# Designing a minibinder against pyridoxamine 5'-phosphate oxidase

The target is a pyridoxamine 5'-phosphate oxidase from Spirochaetales.

Target sequence: MTKSAFMQELENMLDIAKTAVLATVSADGSPAMRWMTPSVIRGRAGALYAVTSRTFAKSEHLAKNAQVQWLLQSKSLDKIITVNGKVNIIENSAMKAEVLEAIGPRLPVFWRVNPDPANLVVLETVVTEGTVFIPMRGEKDTVKFN

Starting binder, 67 residues: SARLERIIGELIKLVEKFKREGTIAEKAPYFLAFEGIPEEEITPERVREVGKKMDQDSLFALVVKLQ

Modelled complex:
């Protein structure tokens, strides 16, 4: 499958599932996982975006190890997507506004929870590898981005 | 934190809505899966108590799933 086909599958899954699991590597090498609400942004191919608090982003030690994995799954488990990548922590006001504009129309509750973006950061995951798995067909497609 | 309190506030509004509408049983699997709260314990007090100890992003994902 092509890089663009993978990104389309990822966008379709996010439109349905809304949420994903983010796995990070802690300072001591231990894995850490949590649910997140990521998005893809039109015109920013090969990347996945999420907004989180500056406090939580700092505590995850992402500056020490930027390697991450995302897991997305449909409710019926008919399709499973994994994303390997490297995270950039972006505090830029213009980028935060762009990500919020991508999220807001689909998720109005996000604005009620995050009325002031001053204490938010953007996690940009630059995709290095993607996998689409269809368990009932035994089909697994892996796409390397770098 | 202010973000955590806003997330908890949204979740409590949803609990009150589900009780008013009689839909607690329909939503109970999400509270069990995310907070570990069984159906009979879905109350504003219990949801706040557990929510204060949860990761903010995961708690927000629960709010999203309940929309």
């Amino acid at each position: 499958m092509t890089k663009s086909a993978f990104m389309q599958e990822l966008e379709n899954m996010l439109d349905i599932a809304k949420t994903a699991v983010l796995a990070t590597v802690s300072a001591d090498g231990s894995p850490a996982m949590r649910w997140m609400t990521p998005s893809v942004i039109r015109g920013r191919a090969g990347a996945l975006y999420a907004v989180t608090s500056r406090t939580f982003a700092k505590s995850e030690h992402l500056a020490k190890n930027a390697q991450v994995q995302w897991l997305l799954q449909s409710k019926s488990l008919d399709k499973i997507i994994t994303v390997n990548g490297k995270v950039n922590i972006i505090e830029n006001s213009a980028m935060k506004a762009e990500v919020l504009e991508a999220i807001g129309p689909r998720l109005p509750v996000f604005w009620r929870v995050n009325p002031d973006p001053a204490n938010l950061v953007v996690l940009e995951t630059v995709v290095t590898e993607g996998t689409v798995f269809i368990p009932m067909r035994g089909e697994k497609d892996t796409v390397k981005f770098n | 934190s202010a973000r955590l309190e806003r997330i908890i506030g949204e979740l409590i509004k949803l609990v009150e809505k589900f009780k008013r509408e009689g839909t607690i049983a329909e939503k109970a699997p999400y509270f069990l899966a995310f907070e570990g709260i069984p159906e009979e314990e879905i109350t504003p007090e219990r949801v706040r108590e557990v929510g204060k100890k949860m990761d903010q992003d995961s708690l927000f994902a629960l709010v999203v799933k309940l929309q």

The site on the target combines strand residues, notably R34, W35, M36 and T52, with a largely nonpolar stretch from L107 to P115. Target A17, K18, T19, T37 and K75 also line it. The starting binder approaches mainly through helices 1 and 4, with a smaller contact from helix 2.

All structures and outcomes here are computed predictions, unchecked by experiment. Each trial mutates the incumbent, the best binder so far.

## Trial 1: F34L/D57S

As far as binding goes, F34L/D57S is predicted to be highly detrimental. In the incumbent, F34 rests against target W35, while D57 contacts target M36 and hydrogen-bonds to target T52. The variant cannot be placed reliably. Smaller side chains may fall short of these partners, but either mutation could be responsible.

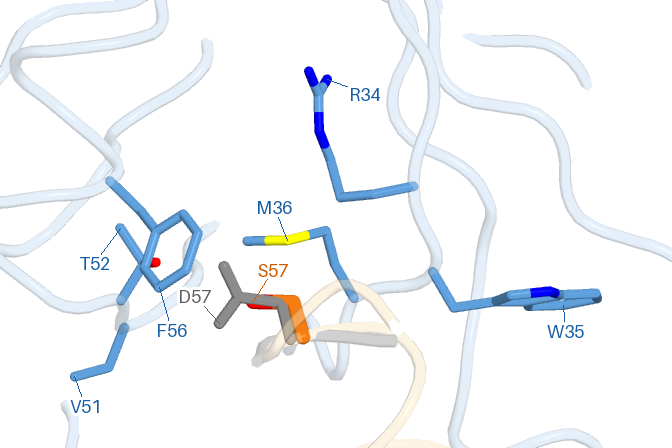
D57S overlaid on the incumbent's pose near target M36 and T52, with the old side chain gray, the new one orange and target residues blue. Each close-up shows one of several predicted models, with close polar atoms joined by dashes; the discussion ignores those that don't recur across predictions.

## Trial 2: Q56I/S58Y

The predicted effect of Q56I/S58Y is strongly unfavorable. Binder Q56 only grazes target S53, but binder S58 lies against target W35 and hydrogen-bonds to its backbone. No convincing complex emerges, plausibly because tyrosine crowds this close approach, although Q56I may contribute.

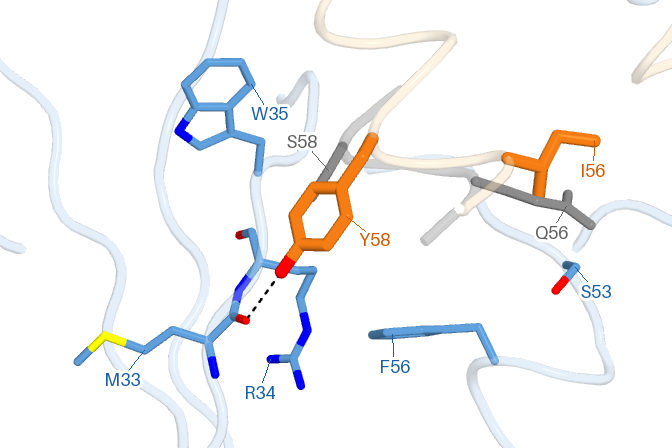
S58Y and Q56I with target R34, W35 and S53.

## Trial 3: D55V

With D55V, the binder is expected to hold the target far more loosely. Binder D55, in the loop before helix 4, leans on target R34, whereas the valine variant has no dependable pose. Negative charge beside that arginine may matter, as may aspartate's ability to cap a helix.

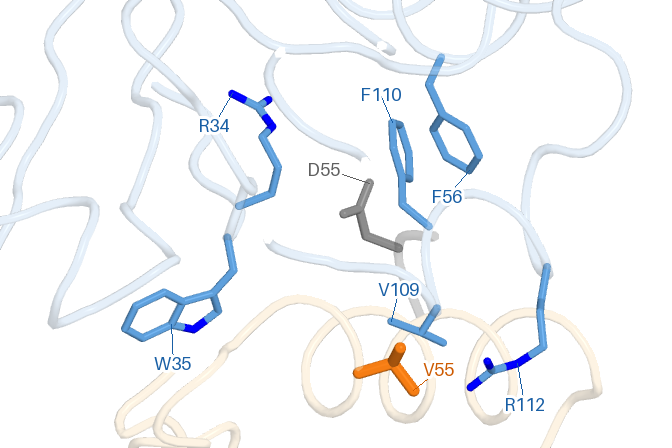
D55V overlaid on the incumbent's pose near target R34 and W35.

## Trial 4: E10N/Y30F

For E10N/Y30F, predicted binding deteriorates sharply. Binder E10 contacts target V109 and forms a salt bridge with target R112, while binder Y30 scarcely reaches target K75. The variant's placement is uncertain. Losing the charge pair is a likely cause, though the mutations are not separated.

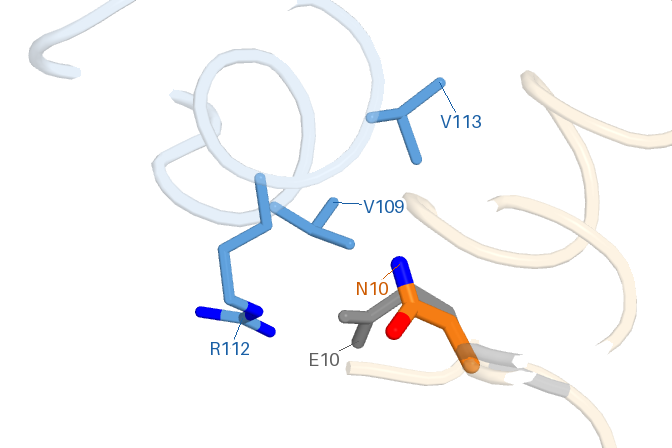
E10N overlaid on the incumbent's pose near target V109, R112 and V113.

## Trial 5: F60N

In terms of modelled binding, F60N is severely detrimental. Binder F60 nestles against target T37, V109, F110 and V113. With asparagine, no reliable pose remains, presumably because a small polar amide cannot cover this greasy patch.

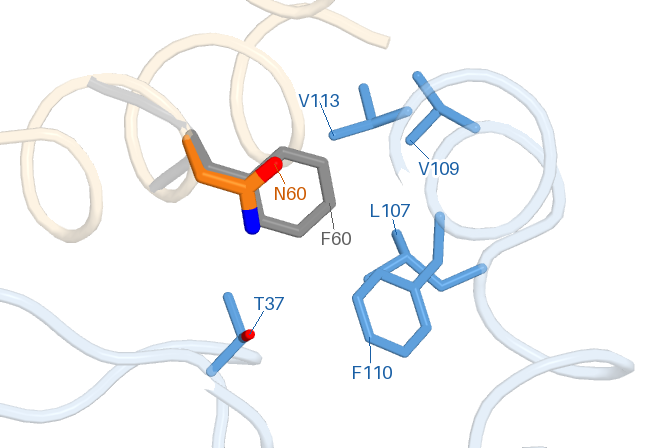
F60N overlaid on the incumbent's pose near target T37, V109, F110 and V113.

## Trial 6: R6M/K65H

R6M/K65H has an unfavorable computed effect on binding. Methionine keeps binder R6's packing against target V113 and P115 but loses its hydrogen bond to the V113 backbone. Binder K65 hydrogen-bonds to the target A17 backbone and contacts target T19, whereas histidine merely brushes target T19 and K75. Either loss could explain the decline.

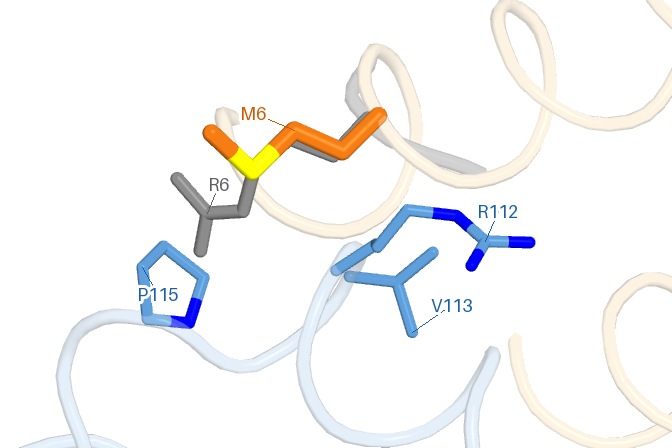
R6M with target R112, V113 and P115.

## Trial 7: E35M

With E35M, the binder is predicted to bind about as before. Neither side chain makes lasting target contact from this helix 2 position, which probably explains the indifference. The starting design remains the incumbent.

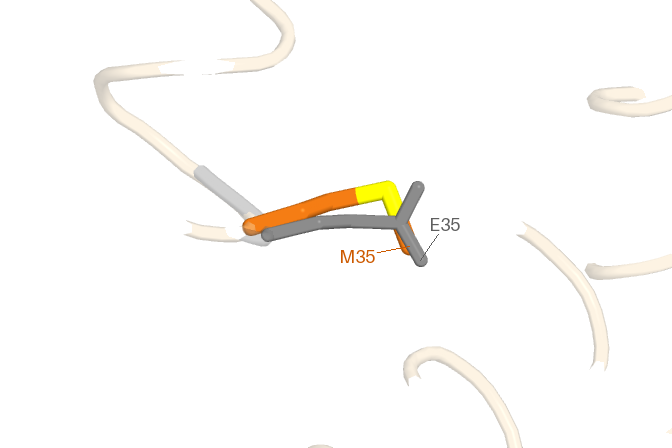
E35M, with no target residue close enough to draw.

## Trial 8: D57V

For D57V, modelled binding deteriorates greatly. Valine's side chain cannot reproduce binder D57's hydrogen bond to target T52, and no trustworthy pose emerges. This single mutation shows that position 57 matters independently, suggesting that D57S contributes to the result of trial 1.

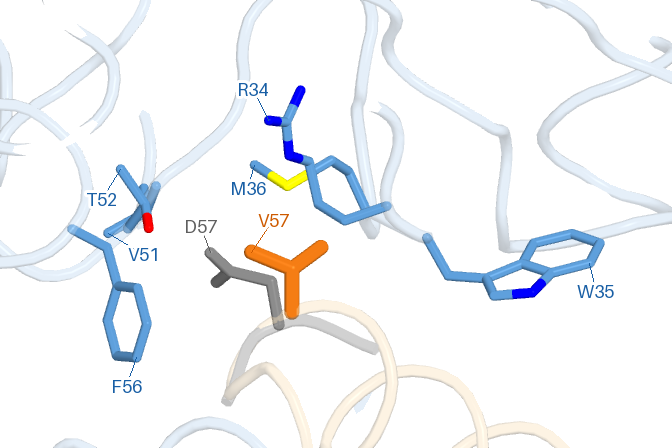
D57V overlaid on the incumbent's pose near target M36 and T52.

## Trial 9: R6W/K65W

As far as predicted binding goes, R6W/K65W is very detrimental. Binder R6 and K65 donate hydrogen bonds to the target backbone at V113 and A17, respectively. The variant has no well-defined pose, perhaps because bulky, rigid rings substitute poorly for flexible, charged chains.

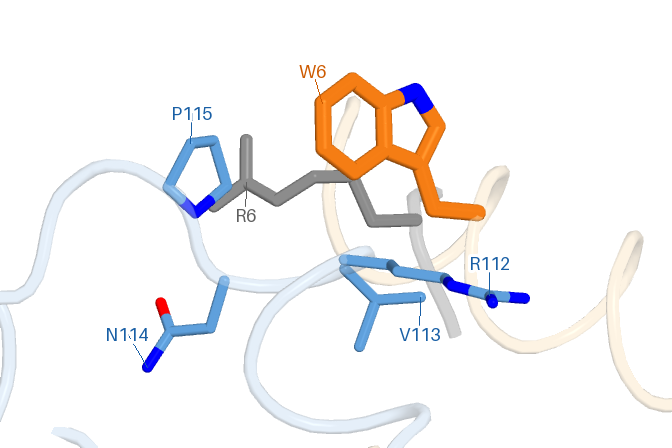
R6W with target V113, N114 and P115.

## Trial 10: Q56E/F60Y

The predicted effect of Q56E/F60Y is favorable for binding. Binder Y60 keeps the ring's contact with target T37 and hydrogen-bonds to the target P108 backbone, giving up packing against target V109, F110 and V113. Binder V64 and Q67 shift onto target P108 from L107 and V109, respectively.

Binder E56, like the glutamine it replaces, only skims target S53. The new hydroxyl is therefore the likelier source of the gain, though its effect is not isolated. Both mutations enter the incumbent.

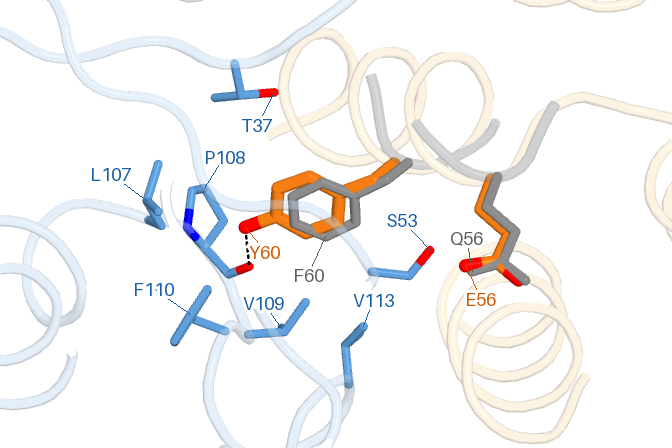
F60Y and Q56E with target T37, S53, P108 and V109.

## Trial 11: P29E/F34Y

With P29E/F34Y, the binder is expected to bind more tightly. Binder P29 has no stable target partner, but E29 forms a salt bridge with target K75. Binder Y34 retains the packing against target W35 and adds a hydrogen bond to target T19. Either addition could help anchor helix 2, and both mutations are carried forward.

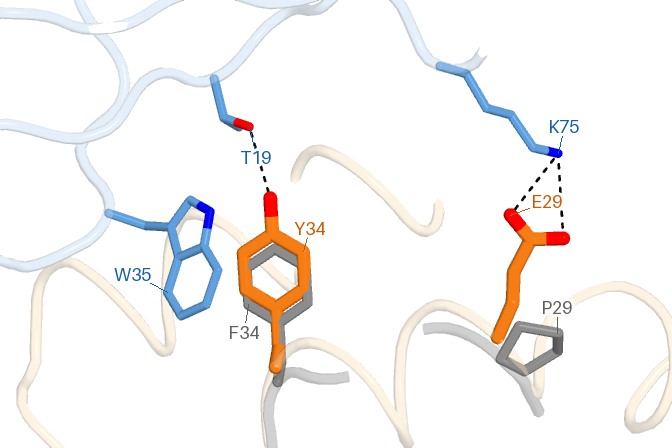
F34Y and P29E with target T19, W35 and K75.

## Trial 12: R6K/S58Q

For R6K/S58Q, computed binding falls steeply. Lysine preserves binder R6's contacts with target V113 and P115. Binder Q58 still touches target W35, but the hydrogen bonds disappear, including the one between backbones. Binder D55 also leaves target R34, while binder D57 gains packing against target T52. As in trial 2, a larger residue at 58 may force the backbones apart.

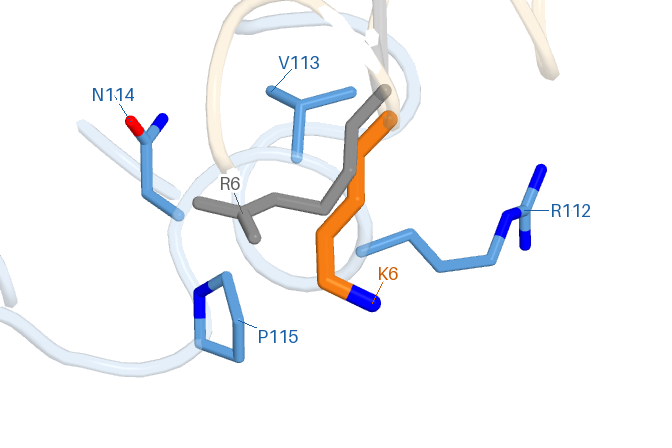
R6K with target V113 and P115.

## Trial 13: D55Q

For binding, D55Q is predicted to be highly detrimental. Binder D55 sits against target R34 in the incumbent, but the variant cannot be positioned with confidence. Since glutamine and valine both fare badly, the position seems to need aspartate's charge or geometry, beyond mere polarity or small size.

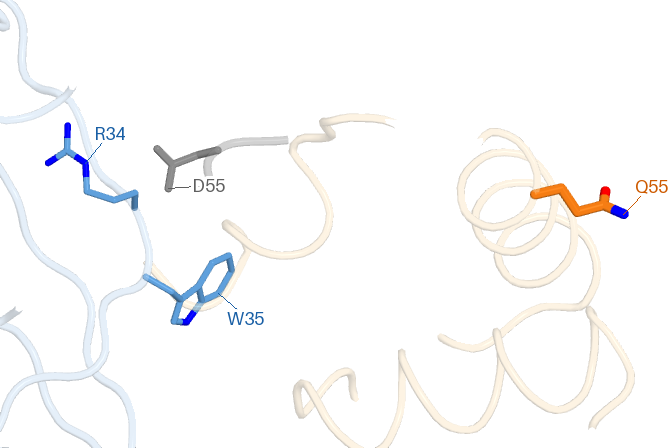
D55Q overlaid on the incumbent's pose near target R34 and W35.

## Trial 14: D57Q/K65Y

D57Q/K65Y has a strongly unfavorable modelled effect. Binder Q57 retains aspartate's interactions with target M36 and T52. Binder Y65 loses the hydrogen bond to target A17 and lies against target T19 and K75. Meanwhile, binder E29 loses its salt bridge, and binder Y34 separates from target T19 and W35. The new ring may displace helix 2, though the missing charge at 57 could also count.

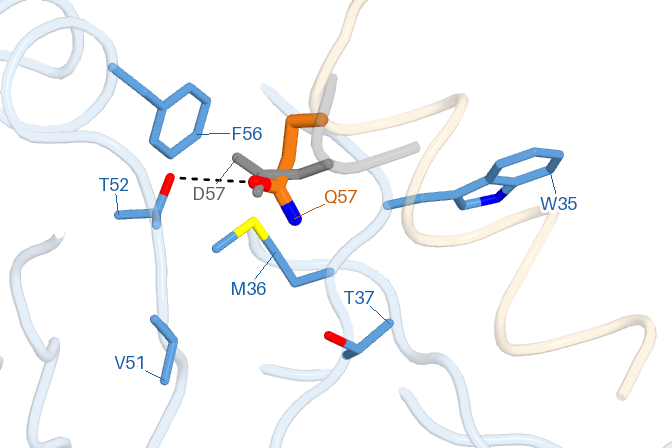
D57Q with target W35, M36 and T52.

## Trial 15: K19I

With K19I, expected binding is essentially unchanged. This helix 1 position makes no persistent target contact as either lysine or isoleucine, and the incumbent keeps K19.

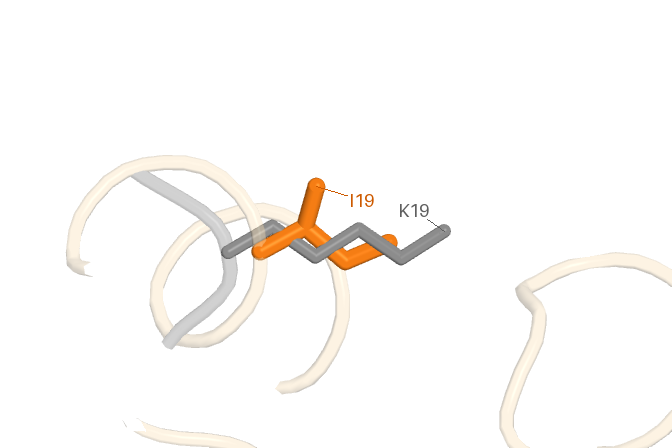
K19I, with no target residue within drawing range.

## Trial 16: Y34M/A61L

For Y34M/A61L, predicted binding deteriorates severely. Binder Y34 and A61 both meet target T19 and W35, and the variant finds no reliable pose. Methionine lacks the ring and hydroxyl, while leucine may overfill alanine's space. Their shares cannot be separated.

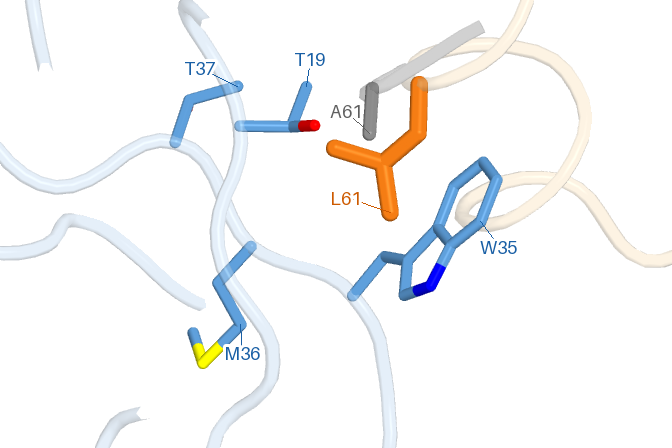
A61L with target T19, W35 and T37.

## Trial 17: A33E

As far as binding goes, A33E is predicted to be beneficial, and it joins the incumbent. Both alanine and glutamate only graze target W35, so the contacts do not explain the gain.

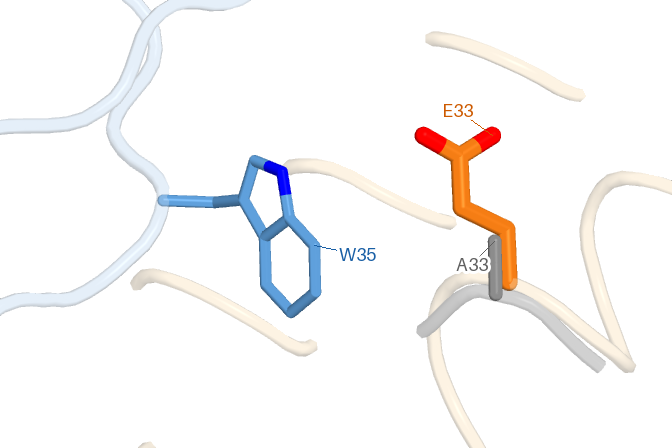
A33E with target W35.

## Trial 18: Y34F

The computed effect of Y34F is strongly unfavorable, so tyrosine stays. Removing the hydroxyl eliminates the hydrogen bond to target T19, and the ring also loses steady contact with target W35. The hydroxyl appears to hold the ring in place in this background, although phenylalanine does reach W35 in the starting design.

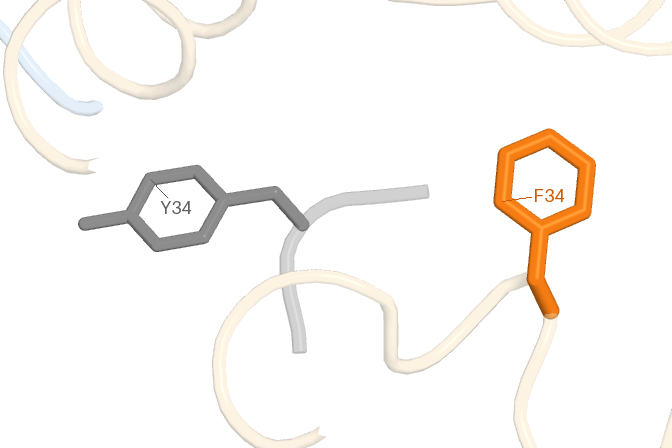
Y34F, with the incumbent overlaid on the variant's pose and no target residue near enough to draw.

## What this target wants from a binder

The best design carries P29E/A33E/F34Y/Q56E/F60Y. It is predicted to bind far better than the start, with a confidently modelled interface.

Final sequence: SARLERIIGELIKLVEKFKREGTIAEKAEYFLEYEGIPEEEITPERVREVGKKMDEDSLYALVVKLQ

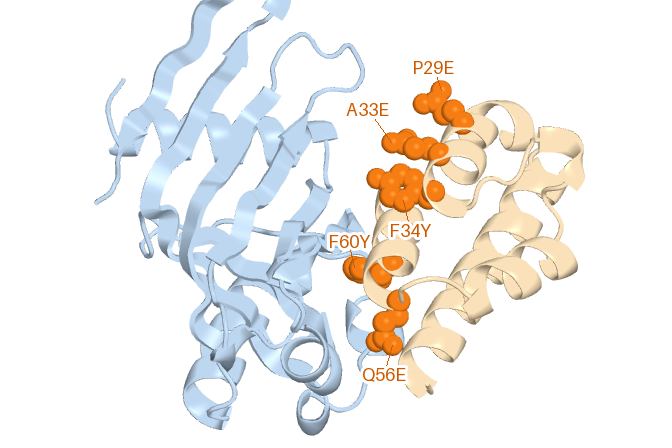
The final complex, with the target pale blue, the binder pale orange and side chains that differ from the start as orange spheres.

In and just before binder helix 4, the predictions favor aspartates at 55 and 57, facing target R34 and T52, and small residues, S58 and probably A61, against target W35. Binder Y60 supplies a ring for target T37 and, in the final model, V113, along with a hydrogen bond to the target P108 backbone. Binder V64 adds nonpolar packing, and flexible K65 reaches the target A17 backbone.

On helix 2, the predictions favor tyrosine at 34 to bridge target T19 and W35, glutamate at 29 opposite target K75, and glutamate at 33 for reasons that remain unclear. On helix 1, they favor keeping a long hydrogen-bond donor at 6 beside target V113 and an acid at 10 opposite target R112.

The predictions argue against replacing the aspartates at binder 55 and 57, removing the ring at 60 or dropping the hydroxyl at 34. Added bulk at 58, 61 or 65 also looks unfavorable, though that evidence comes only from paired mutations.